The target is a Mor transcription activator domain-containing protein from Sphingobium.

Target sequence: MRGPGSYHGSDIFQAVADVIGVEATEKLCRALGGTRLYVPATIGAHHPIAVAVGPESAAKIADHFHRTVLALPKGLSRRERVLELRRTTEMTVQEIALATDYTEAGVYKILAEERGGQLDLFNTRIR

Starting binder sequence: NFNLSIREVARFLRKLSPDYARRFLELIKEGKSFYDAIDAIMNSMNEKGEYKLYYAMADFLGDNQ

All structures and effects described here are computed predictions, and none has been confirmed by experiment.

## Mutant 1: D39E

It seems that D39E, placed in the starting design, is very unfavorable to predicted binding. From binder helix 3, D39 hydrogen-bonds to the target's Y38 and A41 backbone, rests against its P40 and forms a salt bridge with its R67. With glutamate, the binder cannot be placed reliably. Since the charge is unchanged, this site probably needs the shorter reach of aspartate.

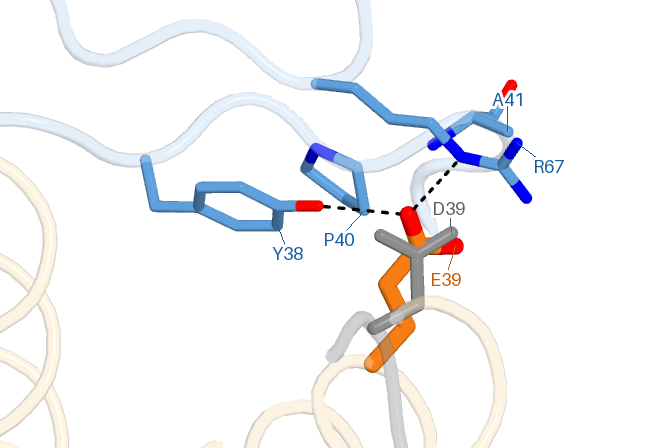
D39E beside target Y38, P40, A41 and R67, with the old side chain gray, the new one orange and target residues blue. These views use one predicted model apiece and draw its polar contacts as dashes; only those that persist from model to model count as bonds in the text.

## Mutant 2: A58V/D59L

If we introduce A58V/D59L, we can expect much looser binding. Both original residues face target R36 from helix 4, A58 touching it and D59 pairing with its charge. The mutant adds bulk and removes that charge, but its docking is too uncertain to show which change does the damage.

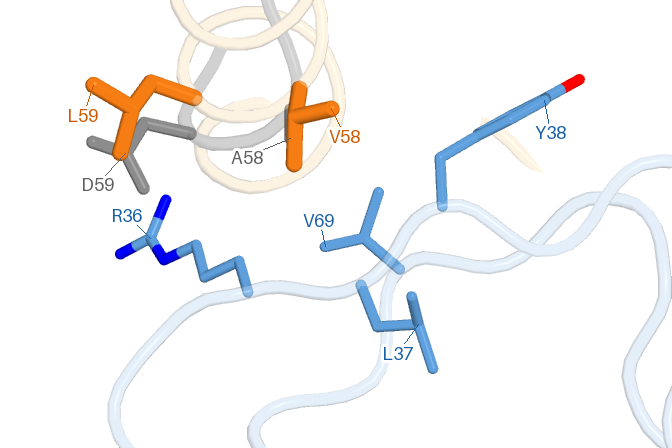
A58V/D59L with target R36, L37, Y38 and V69.

## Mutant 3: Q65T

Of the starting design and the Q65T mutant, the better predicted binder is the starting design. Q65, the binder's last residue, lies against target V69 and hydrogen-bonds to its backbone. Threonine makes no lasting contact, presumably because its short, branched side chain cannot fill the same role.

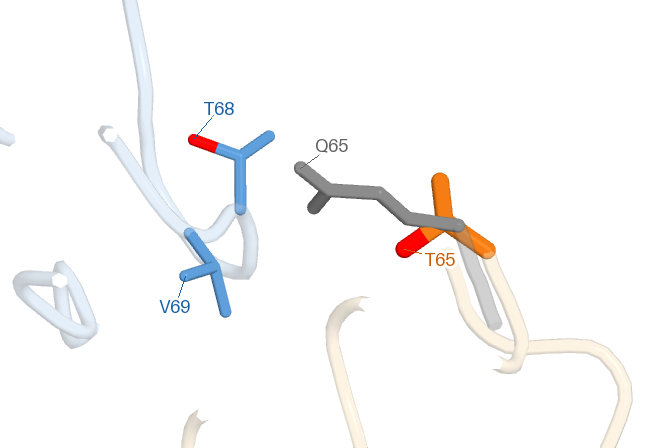
Q65T with target T68 and V69.

## Mutant 4: Y55H/Q65I

Placed in the starting design, Y55H/Q65I appears unfavorable to modelled binding. On helix 4, histidine keeps the tyrosine's contact with target T35. At the tail, isoleucine loses the backbone hydrogen bond and only grazes target T68 and V69. That resembles Q65T, although the smaller ring at binder position 55 may also contribute.

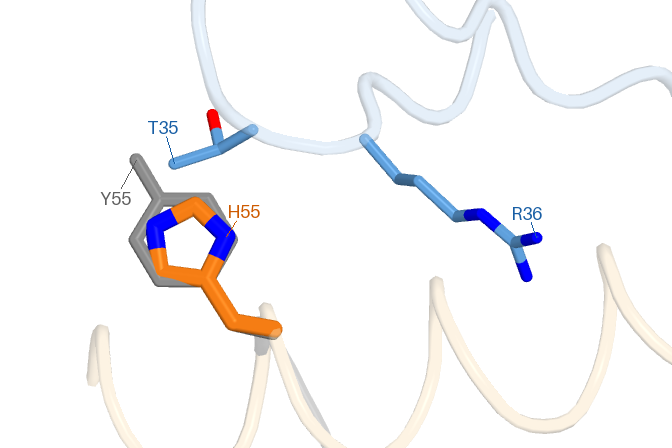
Y55H with target T35 and R36.

## Mutant 5: R7E/D59N

With R7E/D59N, predicted binding holds about steady, and the starting design stays in place. Binder position 7, on helix 1, makes no stable target contact with either charge. N59 gives up the salt bridge to target R36 but has a backbone hydrogen bond with it. The charge on binder D59 may be dispensable, perhaps because nearby D63 pairs with the same arginine.

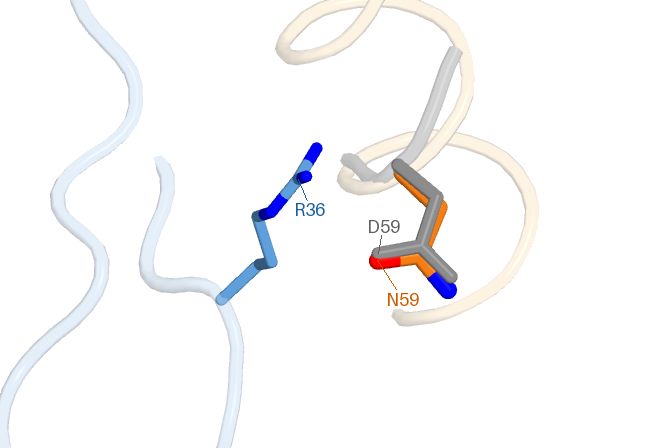
D59N with target R36.

## Mutant 6: Y54I

Between the starting design and the Y54I mutant, the prediction favors the mutant, which becomes the best design so far. Y54, on helix 4, leans on target Y38 and hydrogen-bonds to its backbone, whereas isoleucine has no persistent contact with the target. The contacts do not explain this gain.

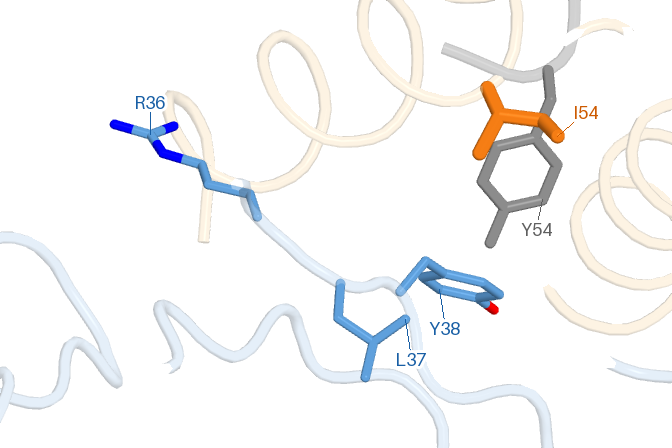
Y54I with target R36, L37 and Y38.

## Mutant 7: Y35R

It seems that Y35R, added to the best design so far, is strongly unfavorable to computed binding. The tyrosine on helix 3 lies against target R67, and aromatic rings are generally good partners for arginine. The new side chain still touches R67 but brings two positive charges together, so repulsion is the likely cause.

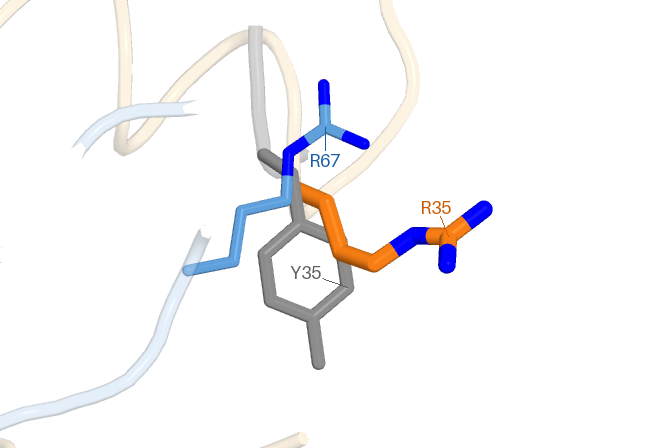
Y35R with target R67.

## Mutant 8: N46L

If we introduce N46L, we can expect essentially unchanged binding. The asparagine on helix 3 touches target P48, and leucine reaches both P48 and the adjacent H47. A nonpolar side chain is a reasonable match for these rings, but the added contact brings no clear benefit and the mutation is not kept.

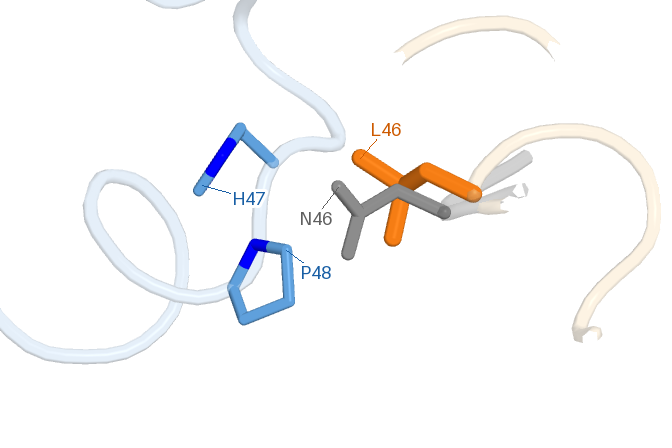
N46L with target H47 and P48.

## Mutant 9: I38R/N46S

Of the I38R/N46S mutant and the best design so far, the latter is by far the better predicted binder. On helix 3, I38 meets target Y38 and N46 meets target P48, while the mutant has no well-defined binding mode. I suspect the long, charged arginine fits poorly into a hydrophobic contact, but its effect cannot be separated from the serine's.

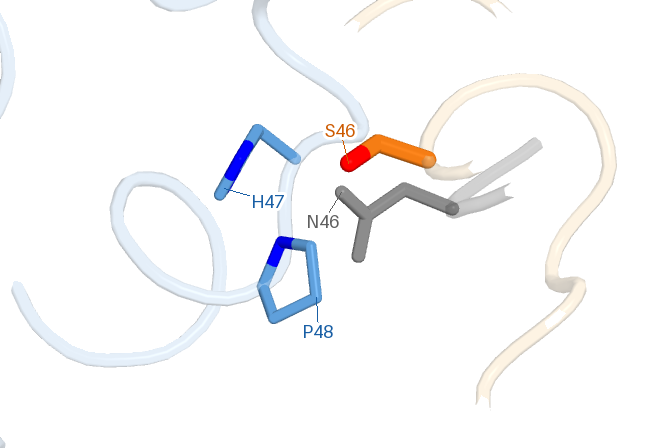
N46S with target H47 and P48.

## Mutant 10: D36V/A58L

D36V/A58L looks highly unfavorable to modelled binding. Valine on helix 3 loses the aspartate's salt bridge to target R67 and finds no replacement. On helix 4, where alanine touched target R36, leucine merely brushes target Y38, R67 and V69. The binder also docks differently, which could reflect the lost charge pair, the added bulk or both.

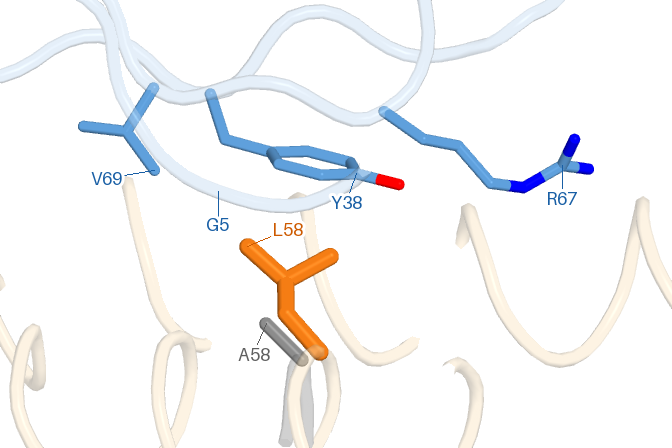
A58L with target G5, Y38, R67 and V69, the old binder superimposed on the new pose.

## Mutant 11: I38L

On introducing I38L, we see little change in predicted binding, and isoleucine stays. Both isomers rest against target Y38 from helix 3, suggesting some latitude in hydrophobic shape. The salt bridge from binder D39 to target R67 disappears without evident cost, so that aspartate's value probably extends beyond this one charge pair.

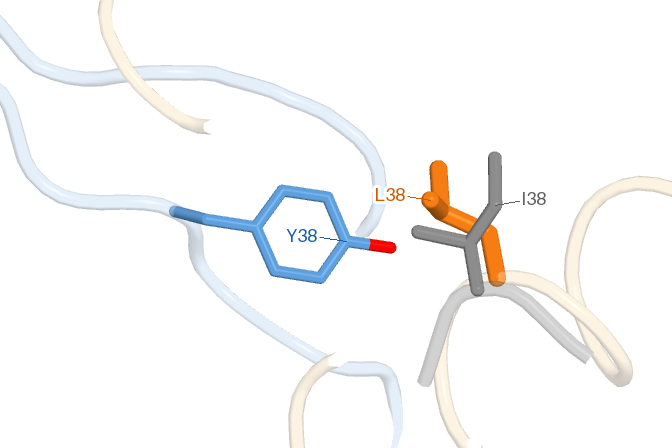
Binder mutation I38L with target Y38.

## Mutant 12: N43P

Between the N43P mutant and the best design so far, the prediction heavily favors the existing design. Binder N43 only skims target P40 and H47, and proline loses even that. Such light contacts seem unlikely to account for the drop. More plausibly, proline, which lacks a backbone amide hydrogen, distorts helix 3 and the interface residues it carries.

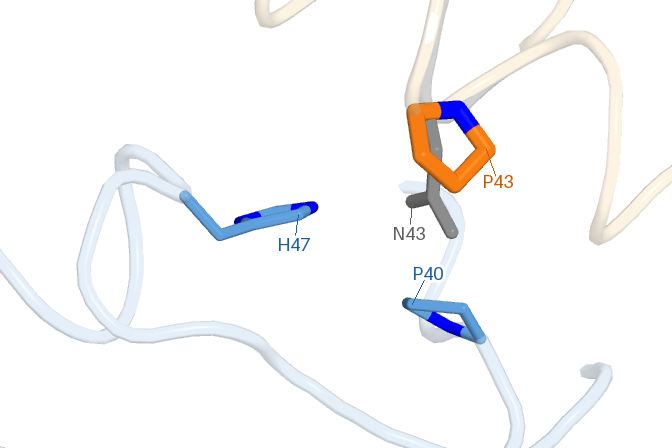
N43P with target P40 and H47.

## Mutant 13: F2V/D39G

It seems that F2V/D39G is very damaging to predicted binding. F2, in the binder's N-terminal loop, nestles against target Y38, R67 and V69, while binder D39 ties together target Y38, P40, A41 and R67. With both ring and carboxylate gone, no convincing complex emerges. Either loss could matter, and glycine may also loosen helix 3.

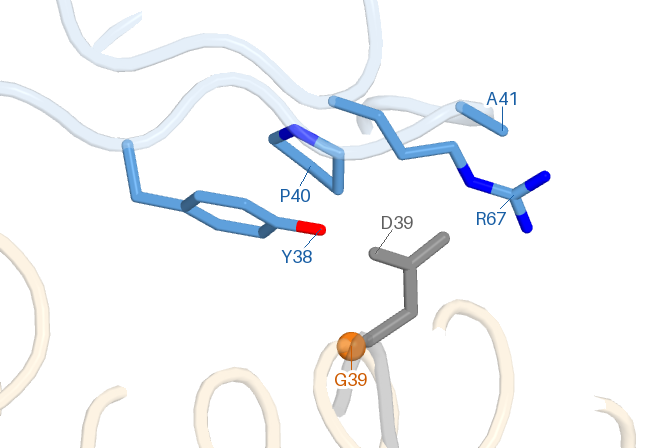
D39G with target Y38, P40, A41 and R67, the mutant superimposed on the earlier design's pose.

## Mutant 14: F2Y/A58V

If we make F2Y/A58V, we can expect looser binding. Tyrosine still touches target R67 and adds a hydrogen bond to its backbone, but loses the phenylalanine's contacts with target Y38 and V69. On helix 4, valine keeps the contact with target R36 and also reaches V69. The new hydrogen bond may not repay the lost packing, though the valine could equally be at fault.

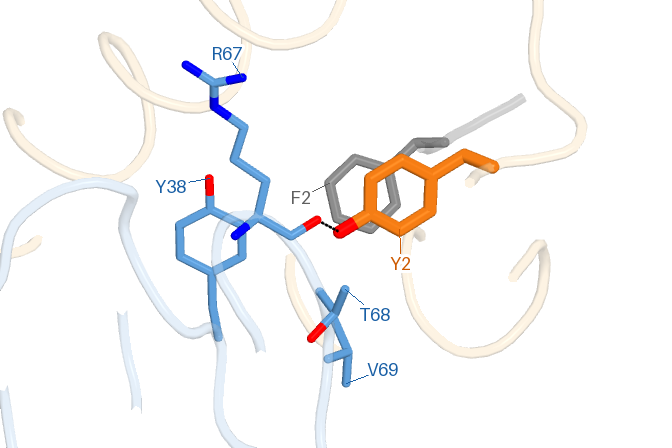
F2Y with target Y38, R67, T68 and V69.

## Mutant 15: F2V

Of the best design so far and the mutant with F2V alone, the former is the better predicted binder. Valine holds none of the phenylalanine's contacts with target Y38, R67 and V69. This isolates a cost at binder position 2, where the loop apparently needs a large side chain to reach the target.

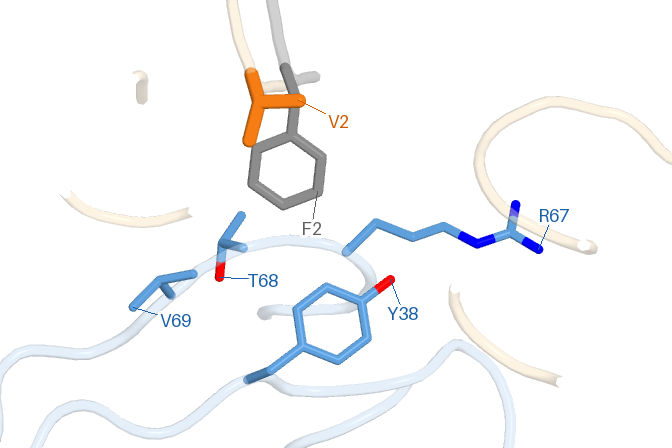
F2V with target Y38, R67, T68 and V69.

## Mutant 16: N46I

N46I appears favorable to computed binding, and it joins Y54I in the best design so far. Where asparagine touched target P48, isoleucine lies against H46 and H47 in the same target loop. Binder helix 4 gains contacts too, Y51 with target P48, and Y55 and A58 with target L37. Since leucine gave no gain here, isoleucine's branched shape probably matters beyond hydrophobicity alone.

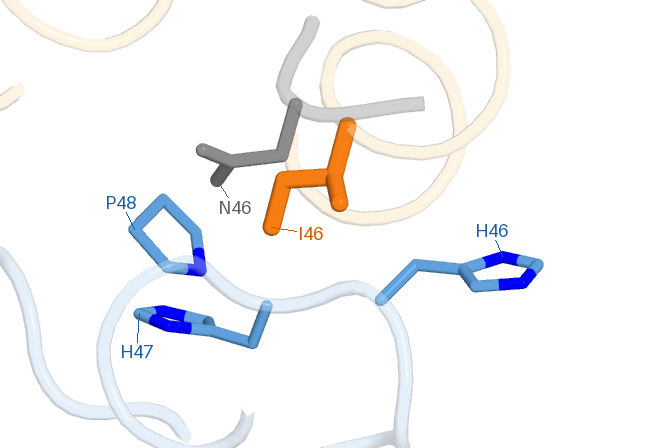
Binder mutation N46I with target H46, H47 and P48.

## Mutant 17: M42V/I54Y

If we introduce M42V/I54Y, we see tighter predicted binding, and both mutations are carried forward. Valine on helix 3 keeps the methionine's contact with target Y38. Unlike the disengaged isoleucine, the restored Y54 fits against target L37, Y38 and P48 and hydrogen-bonds to the target's H47 and Y38 backbone. Binder Y51 also gains a hydrogen bond to the target H46 backbone, and binder A58 now touches target Y38.

Removing this same tyrosine helped earlier, so its value may depend on its neighbors. Perhaps the binder's smaller V42, together with I46, lets the ring settle better, but neither mutation in this pair can be credited alone.

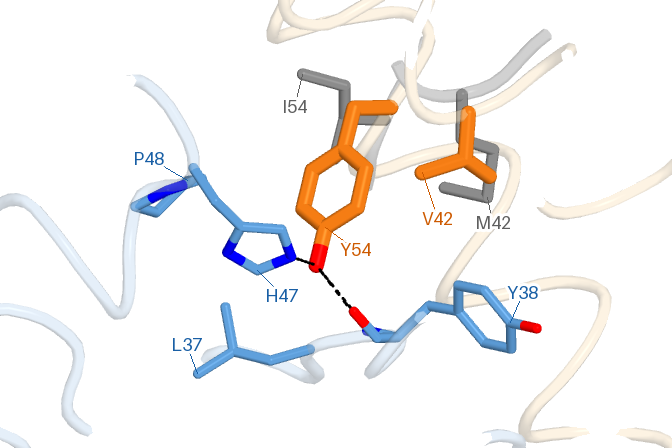
M42V/I54Y with target L37, Y38, H47 and P48.

## Mutant 18: D59A

Of the best design so far and the D59A mutant, neither is clearly the better predicted binder, so aspartate stays. From helix 4, D59 engages target R36 through packing, a backbone hydrogen bond and a salt bridge, whereas alanine hardly reaches it. As R7E/D59N suggested, this charge pair seems to contribute little.

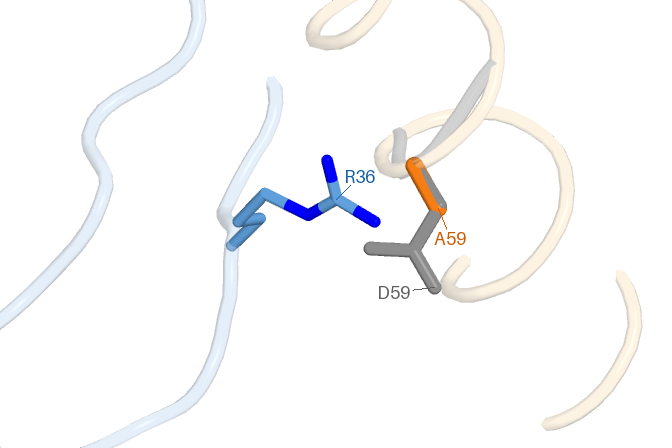
D59A with target R36.

## The best design and what the target wants

The best design overall is mutant 17, which differs from the start only by M42V/N46I, since binder position 54 has returned to tyrosine. It is predicted to bind far better than the starting design, and its interface is modelled with confidence.

Final binder sequence: NFNLSIREVARFLRKLSPDYARRFLELIKEGKSFYDAIDAIVNSMIEKGEYKLYYAMADFLGDNQ

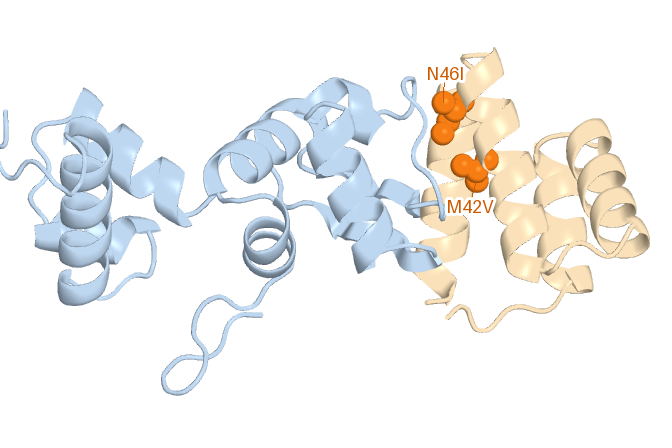
The whole final complex, with the target pale blue, the binder pale orange and the side chains that differ from the start as orange spheres.

The predictions favor a binder that surrounds target Y38 with hydrophobic side chains and offers target R67 acidic and aromatic partners. On binder helix 3, that means aspartate specifically at 39, tyrosine at 35, isoleucine or leucine at 38, and probably aspartate at 36. At the binder's ends, they favor phenylalanine at 2 and glutamine at 65, both reaching the target strand around V69.

Toward the target's H46 to P48 loop, the favored binder combination is isoleucine at 46, valine at 42 and tyrosine at 54, with Y51 adding contacts. Near target R36, binder position 59 tolerates losing its charge. Alanine is the safer choice at binder position 58, although larger residues there appear only alongside other mutations.

The predictions argue against lengthening binder D39, placing a positive charge beside target R67, putting proline in helix 3, or exchanging binder F2 or Q65 for short, branched side chains.